# Interface edits in a helical minibinder against a SpoIIAA-like protein

## The starting design on its target

The starting design is a 64-residue, three-helix minibinder that lays its third helix across a largely nonpolar surface of a SpoIIAA-like protein from Bacteroidia. Every structure here is computed, and every binding outcome is inferred from those structures rather than measured.

Target sequence: MEIYSSPVVRIEFDTTKKLLLQKWIGFASSVQFREAIDKTVEFVKGNQVKYLMSNTVEQKPVGPEESKYAASVMPQLFGGGVKAMAFVMPKNVITKLALSSFAKEKGMPDNVQYFDNLAEAETWLLKH

Starting binder sequence: SKEEEEEKKIFKEYIEYLKKEGGEFPIMKKIIEILETKNLEKEFNPGLGIMLYYMLERVKKANQ

Backbone model:
Amino acid sequence: MEIYSSPVVRIEFDTTKKLLLQKWIGFASSVQFREAIDKTVEFVKGNQVKYLMSNTVEQKPVGPEESKYAASVMPQLFGGGVKAMAFVMPKNVITKLALSSFAKEKGMPDNVQYFDNLAEAETWLLKH
Amino acid sequence: SKEEEEEKKIFKEYIEYLKKEGGEFPIMKKIIEILETKNLEKEFNPGLGIMLYYMLERVKKANQ
């Protein structure tokens, strides 16, 4: 079911899988981006959400302050019951990350991961 | 293009923040080097930015 929609994002909840899916499109203003993040937090606090998938394949850049804001609310999402988060990114981004030492980085938590396709991301999420 | 110049500016802002807040941590120094040497500026993704900032906060907390 759709829980939020704007010109830059659609947020849908799969009630069977307890999976919240964000599909981002284009350039979001600071207000548009933060509002969507706030709606995500609000929904997680009011509903049984186990998994979050952020589809960023068609997303254009946001400012560093917006990414900082989104990262700052991640503890609230986990505290609200979210078990794992997946970020789906363009294949060319994932290819560059895989060819670098970045994939060996040990600072990322076990329940946060990036993917280049939705099906793989969902399968991974559902194992948590 | 104008879009490409804006993306480059945004990438530089991410790198500057990571250096300022995390440049003293060995793990973050390695990540910053990777980001700068792999030419990710034209393909810097908001999801990656969020993951990087979340990683930075975890590294900072682990070293307090």
């Amino acid at each position: 079911m759709e829980i939020y929609s704007s010109p830059v994002v659609r947020i849908e909840f799969d009630t069977t899988k307890k999976l919240l899916l964000q599909k981002w499109i284009g350039f979001a203003s600071s207000v548009q981006f933060r509002e969507a993040i706030d709606k995500t937090v609000e929904f997680v606090k009011g509903n049984q959400v186990k998994y979050l998938m952020s589809n960023t394949v068609e997303q254009k850049p946001v400012g560093p302050e917006e990414s900082k804001y989104a990262a700052s609310v991640m503890p609230q999402l986990f505290g609200g019951g979210v078990k794992a988060m997946a970020f789906v990114m363009p294949k060319n981004v994932i290819t560059k990350l895989a060819l670098s030492s970045f994939a060996k980085e040990k600072g990322m938590p076990d329940n946060v991961q990036y993917f280049d396709n939705l099906a793989e991301a969902e399968t991974w999420l559902l194992k948590h | 293009s104008k879009e490409e110049e804006e993306e480059k500016k945004i990438f530089k802002e991410y790198i500057e923040y990571l250096k300022k807040e995390g440049g003293e941590f060995p793990i973050m120094k390695k990540i910053i080097e990777i980001l700068e040497t792999k030419n990710l500026e034209k393909e810097f993704n908001p999801g990656l930015g969020i993951m990087l900032y979340y990683m930075l906060e975890r590294v900072k907390k682990a070293n307090q």

Binder helix 3 reaches from target P61 across F87 and M89 to M108. On one flank, helix 1 follows the target from K60 to K68. On the other, helix 2 meets target F102 and E105, and the loop leading into helix 3 passes target N92 and K96. Each step applies script-chosen edits to the binder and is compared with the parent sequence, the best design up to that point.

## Helix 3 and its approaches

Step 1 is L40Y/N45Y/L48V. In the parent sequence, L40 rests on target K96, N45 hydrogen-bonds to target T56, and L48 sits against target M89, L97 and F102. The variant is predicted to bind more weakly and is set aside. Y40 only grazes target T95, Y45 meets target P90 without the hydrogen bonds, and V48 reaches only target M89. Lost polar anchoring and thinner packing may both contribute.

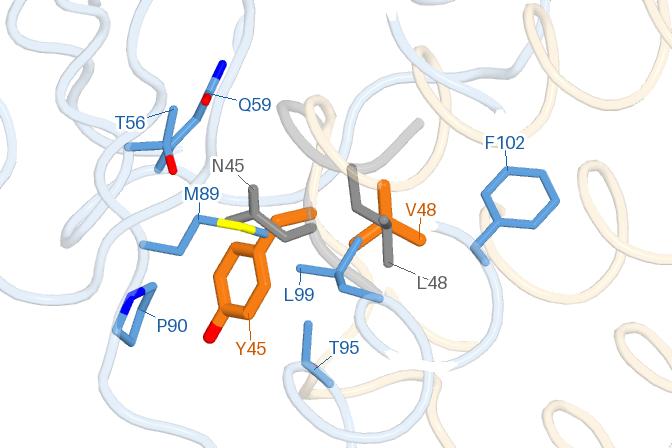
N45Y/L48V near target T56, M89, P90 and F102, with old side chains in gray, new ones in orange and target residues in blue. Here and below, any dashes link polar atoms that lie close in one sampled model; the text counts only contacts that most of the models share.

Step 2, I27N/I50L/Y53T, changes the binder's contacts with target E105 (I27), target S67, A70, A71 and F87 (I50), and target P64, S67 and K68 (Y53). The edits are predicted to be tolerated, without gain, and are not carried forward. N27 has no stable partner, L50 gives up target S67, and T53 gives up target P64. These particular contacts appear dispensable, although new ones from helix 1 may compensate.

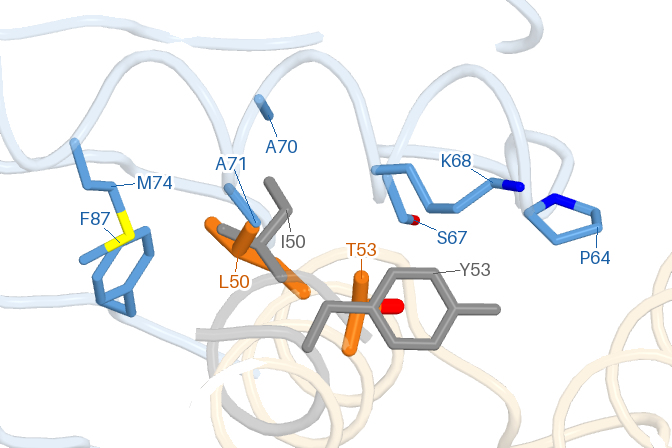
I50L/Y53T beside target P64, S67, K68, A70, A71 and F87.

In step 3, I34R/L48T replaces two binder residues that touch target F102, with L48 also covering target M89 and L97. The result is inferior by the score and is dropped. R34 merely brushes target L99 and S100, and T48 retains only target L97. Polar side chains are probably poor substitutes around the target's phenylalanine ring, which neither now reaches.

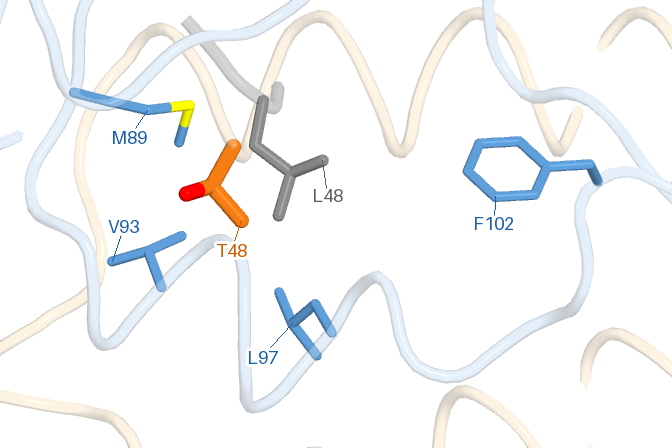
L48T with target M89, V93, L97 and F102.

Step 4 is E7D/L48S, shortening E7, which lies on target P61, and the same leucine over target M89, L97 and F102. This variant is expected to be a far weaker binder and is discarded. It cannot be placed reliably on the target, so there are no new contacts to interpret. A small hydroxyl side chain would plausibly leave the nonpolar patch uncovered, but E7D may share responsibility.

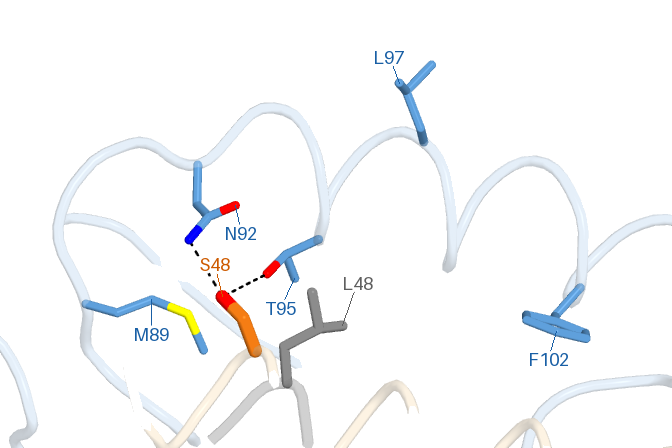
L48S with target M89, L97 and F102.

Step 5 introduces G47V/M55Y. Binder G47 scarcely meets target T56, F87 and M89, while M55 lies against target F102, G107 and M108. The pair is predicted to be damaging, and the parent sequence stands. V47 now presses on the glycine's neighbors and target Y114, and Y55 exchanges target G107 for E105. Meanwhile, binder L40 and E43 lose their hold on target K96, suggesting that added bulk on helix 3 disturbs the seating of the loop.

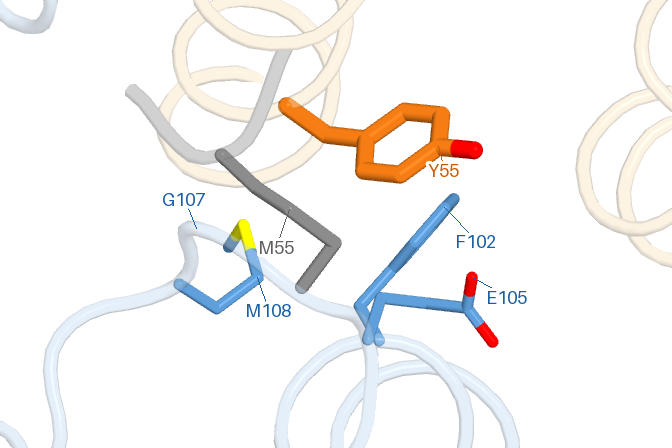
M55Y among target F102, E105, G107 and M108.

## The flanking helices

Step 6 is E7N/Y17S/K30R. Binder E7 touches target P61, Y17 packs against and hydrogen-bonds to target K68, and K30 has no consistent partner. The variant is predicted to bind more tightly and becomes the parent sequence. N7 stays on target P61, and although S17 hardly reaches target K68, binder E21 now forms a salt bridge with that lysine. R30 forms another with target E105, a pairing suited to arginine's long reach and broad charged tip. Charge pairing on both flanks is a plausible explanation, but no single edit can be credited.

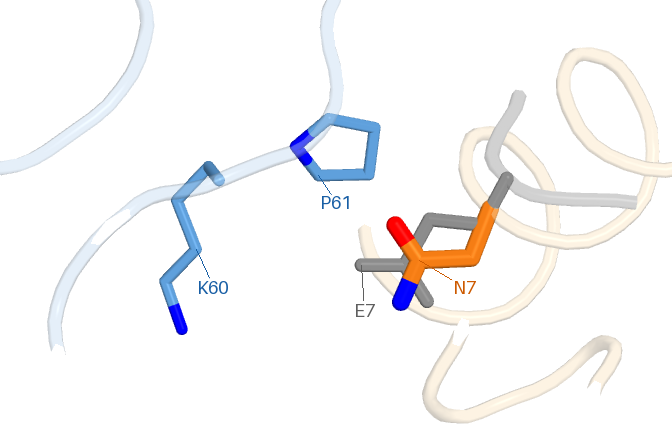
E7N beside target K60 and P61.

## The loop and the start of helix 3

Step 7 makes the single edit E43F, removing a glutamate that hydrogen-bonds to target N92 and forms a salt bridge with target K96. It is predicted to be advantageous and is carried forward. F43 lies against those same residues, while the backbone hydrogen bond from binder N39 to target K96 disappears and binder E57 gains one to the backbone of target S72. Lysine has a long hydrocarbon stem, and covering it with a ring may be worth more than a salt bridge that competes with water.

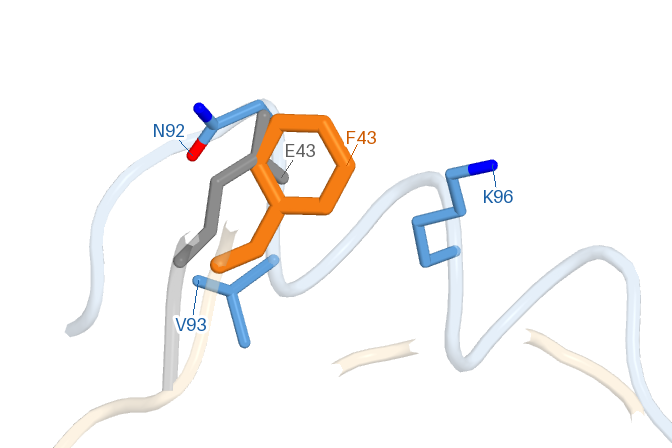
E43F against target N92, V93 and K96.

Step 8 combines P46Y/M51W/E57K. Binder P46 sits on target Q59 through V62, M51 on target F87, M108, Q113 and Y114, and E57 by target A71 and S72. The combination is far inferior by the score and is rejected. The binder shifts, with Y46 reaching target W24, F33 and F87, among others, W51 meeting target F102, M108 and Y114, and K57 losing steady contact. The salt bridge from binder R30 also breaks. The larger rings probably cannot fit the original arrangement.

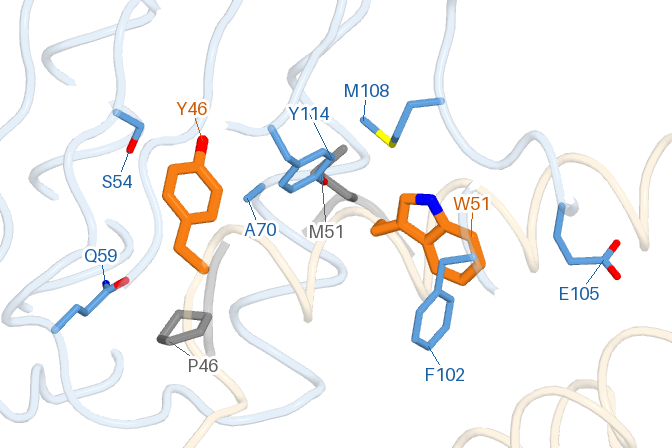
P46Y/M51W among target S54, Q59, A70, F102, M108 and Y114.

Step 9, P46G, alters only the proline lying along target Q59 through V62. The design is predicted to bind far more weakly, so proline stays. G46 makes only glancing contact with that loop, and binder N45 and I50 lose target M89 and A71, respectively. Proline likely supplies both a compact packing surface and a rigid start to helix 3, whereas glycine offers neither.

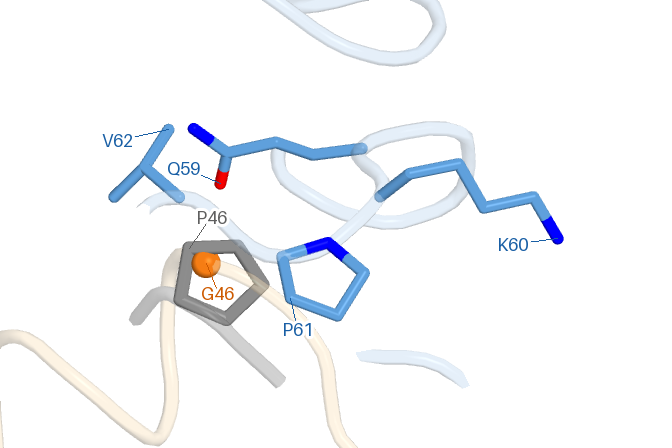
P46G beside target Q59, K60, P61 and V62.

Step 10 is K38N, at the end of helix 2, where the lysine touches target S100. Predicted binding is essentially unchanged, and the parent sequence is retained. N38 touches the same serine, which suggests that this contact needs neither lysine's length nor its charge.

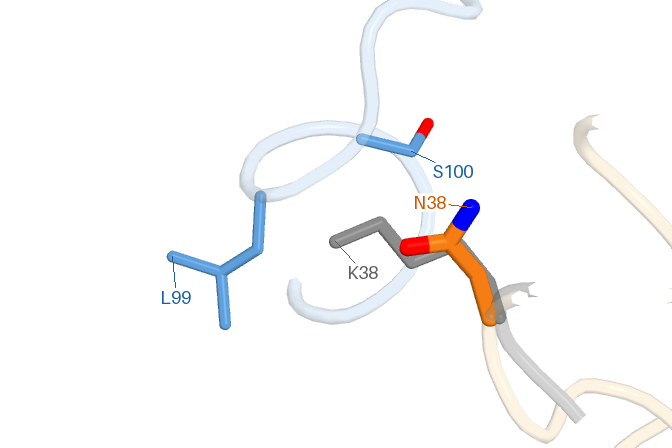
K38N near target L99 and S100.

In step 11, E13K/N45L changes a glutamate resting on target P64 and the asparagine that touches target M89 and hydrogen-bonds to the backbone and side chain of target T56. A weaker binder is expected, and neither edit is kept. K13 still meets target P64, while L45 contacts target M89 and P90 but has no polar group for T56. The missing hydrogen bonds are the likelier cause, although the charge reversal is not tested separately.

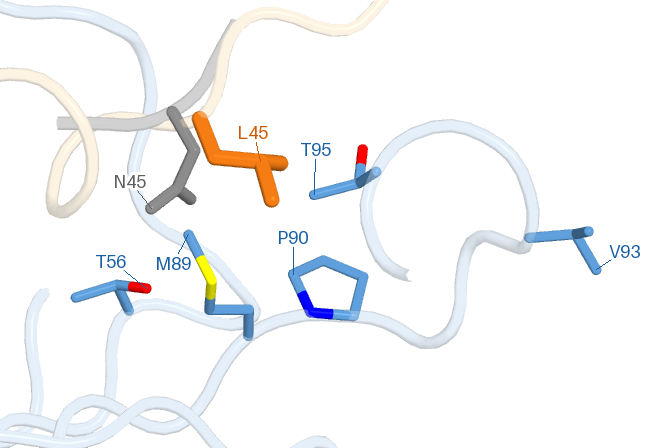
N45L with target T56, M89, P90 and V93.

Step 12 is K38N/L40M, at binder positions that touch target S100 and K96, respectively. The pair is superior by the score, and both edits enter the parent sequence. M40 spans target K96 and L97, N38 adds a backbone hydrogen bond with target K96, and binder L48 regains contact with target F102. Because K38N alone makes little difference, the gain probably comes from the longer, flexible methionine, either by itself or together with N38.

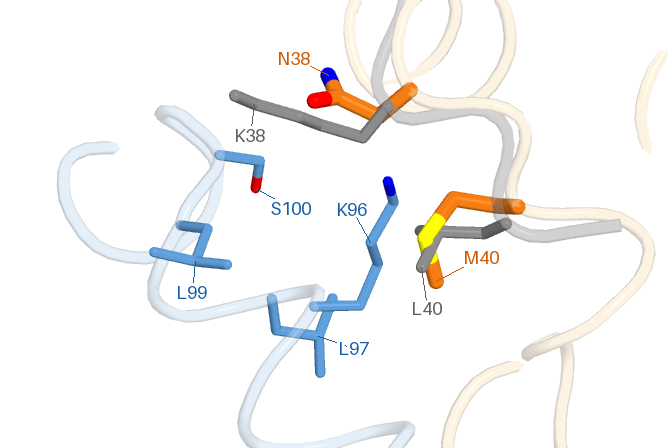
K38N/L40M beside target K96, L97, L99 and S100.

## The central surface and its rim

Step 13 applies I34H/F43W/G47Y. Binder I34 lies on target S101 and F102, F43 covers target N92, V93 and K96, and G47 has only faint contacts. The variant is predicted to bind more weakly and is not retained. H34 loses target F102, W43 loses target V93, and Y47 packs among target F87, M89, L97 and Y114. Binder N45 also loses its bond to the backbone of target T56. As in step 5, filling position 47 accompanies losses in the binder's loop, hinting that there is little spare room.

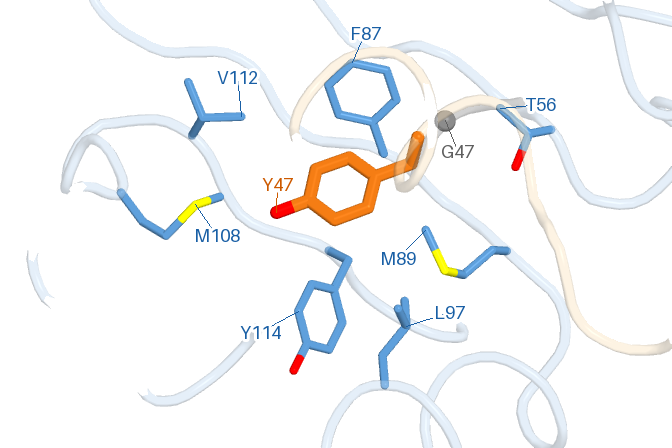
G47Y among target T56, F87, M89, L97 and Y114.

Step 14, N45G/L48F/Y54F, alters the asparagine bonded to target T56, the leucine on target M89, L97 and F102, and a tyrosine against target M74, P75, F78, M108 and P109. These edits are predicted to be severely damaging and are discarded. G45 makes no lasting contact, F48 keeps the leucine's partners, and F54 holds only target M74 and P109. An unanchored, more flexible loop and reduced packing at position 54 could each contribute.

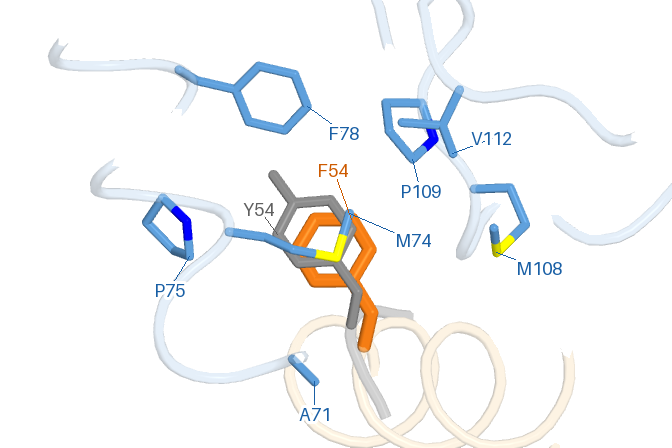
Y54F with target M74, P75, F78, M108 and P109.

Step 15 is E13V/M40Q, where binder E13 touches target P64 and M40 covers target K96 and L97. The result is expected to be a much weaker binder, leaving the parent sequence in place. V13 keeps its contact, but Q40 has no stable partner, and the backbone hydrogen bond between binder N38 and target K96 is lost. Glutamine resembles methionine in length, so nonpolar character seems important here, though valine's poor helix propensity may add to the cost.

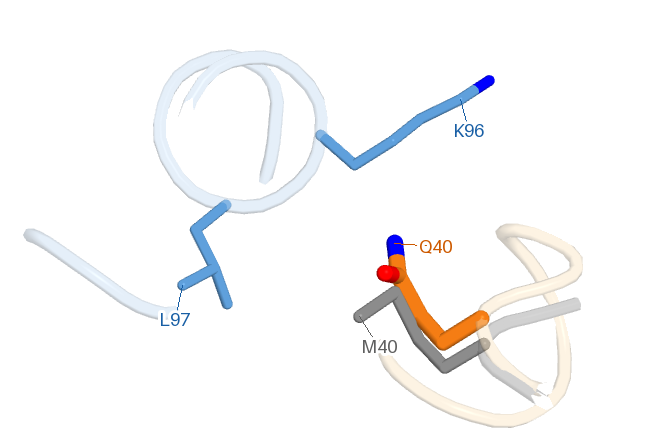
M40Q beside target K96 and L97.

In step 16, R30Y/Y53L replaces the arginine paired with target E105 and the tyrosine over target P64, S67 and K68. By the score the variant is greatly inferior, and it is dropped. Y30 still touches target E105 and hydrogen-bonds to target S101, but the salt bridge is gone. L53 loses target P64, and binder E57 leaves target A71 and S72. Since step 2 tolerates a similar loss at position 53, suspicion falls more on R30Y, although the backgrounds differ.

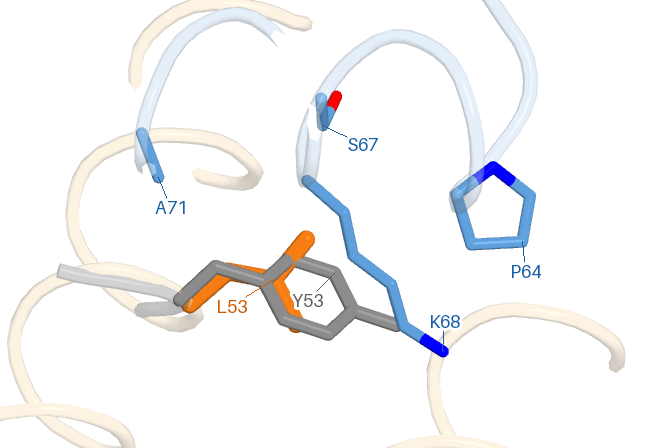
Y53L near target P64, S67, K68 and A71.

## Around the two ends of helix 3

Step 17 is N7Q/P46G. Binder N7 now only skims target P61, while P46 lies along target Q59 through V62. Weaker binding is predicted, and the edits are not kept. Q7 packs against target P61, and G46 forms a backbone-to-backbone hydrogen bond with target K60. These contacts may explain why the penalty is milder than in step 9, but they apparently cannot replace the proline ring.

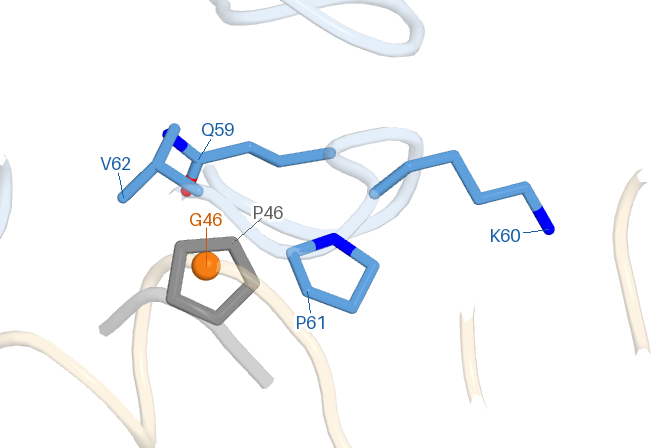
P46G with target Q59, K60, P61 and V62.

Step 18 introduces F43P/M55I, replacing the ring on target N92, V93 and K96 and the methionine on target G107 and M108. The pair is predicted to be damaging and is set aside. P43 only grazes target V93, I55 keeps just target M108, and helix 2 loses packing on target S101 and E105. Both new side chains probably lack the reach of those they replace.

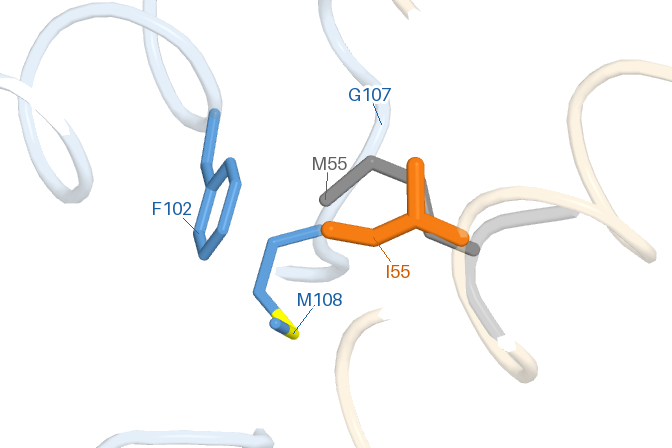
M55I beside target F102, G107 and M108.

Step 19, P46N, puts an amide in place of the proline on target Q59 through V62. The variant is inferior by the score, and proline is retained. N46 hydrogen-bonds to target Q59 and the backbone of target K60 and V62, while binder Y14 loses its own bond to target V62. The new bonds presumably do not repay the cost of shedding water and giving up proline's rigidity.

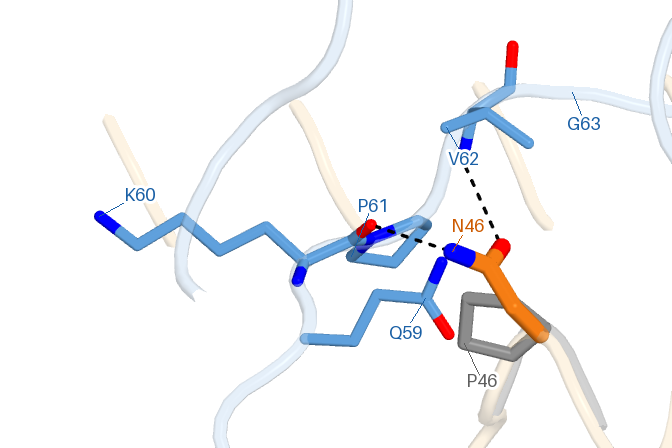
N46 of the P46N edit beside target Q59, K60, P61, V62 and G63.

## What the target wants from a binder

The best design overall comes from step 12 and carries E7N/Y17S/K30R/K38N/L40M/E43F. It is predicted to bind far more tightly than the starting design, and its interface is modelled with confidence.

Final binder sequence: SKEEEENKKIFKEYIESLKKEGGEFPIMKRIIEILETNNMEKFFNPGLGIMLYYMLERVKKANQ

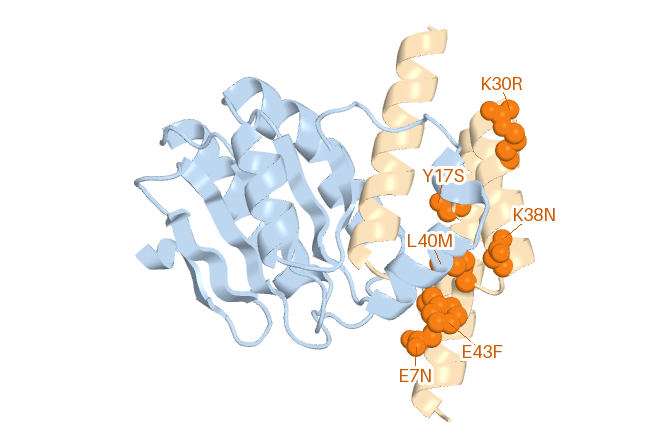
The whole final complex, with the target in pale blue, the binder in pale orange and side chains that differ from the start as orange spheres.

The predictions favor a closely fitted, largely nonpolar helix 3. The clearest preference is for proline at binder position 46, against target Q59 through V62, where glycine and asparagine each fare worse as single edits. Combined edits suggest keeping leucine at 48 for target M89, L97 and F102, glycine at 47, flexible methionines at 51 and 55 around target M108, and tyrosine at 54. Binder positions 50 and 53 appear to allow some variation.

In the binder's loop, the predictions favor asparagine at 45 to hydrogen-bond with target T56, and methionine at 40 and phenylalanine at 43 to cover the surface around target V93, K96 and L97. On the flanks, they are consistent with a nonpolar residue at 34 over target F102 and with complementary charges, pairing binder R30 with target E105 and binder E21 with target K68.

The changes to avoid, on this computed evidence, are small or polar side chains over the nonpolar patch, added bulk beneath helix 3, and removal of the binder's N45 and P46 anchor. New contacts at one position are not enough to improve predicted binding when they unseat the rest of the interface.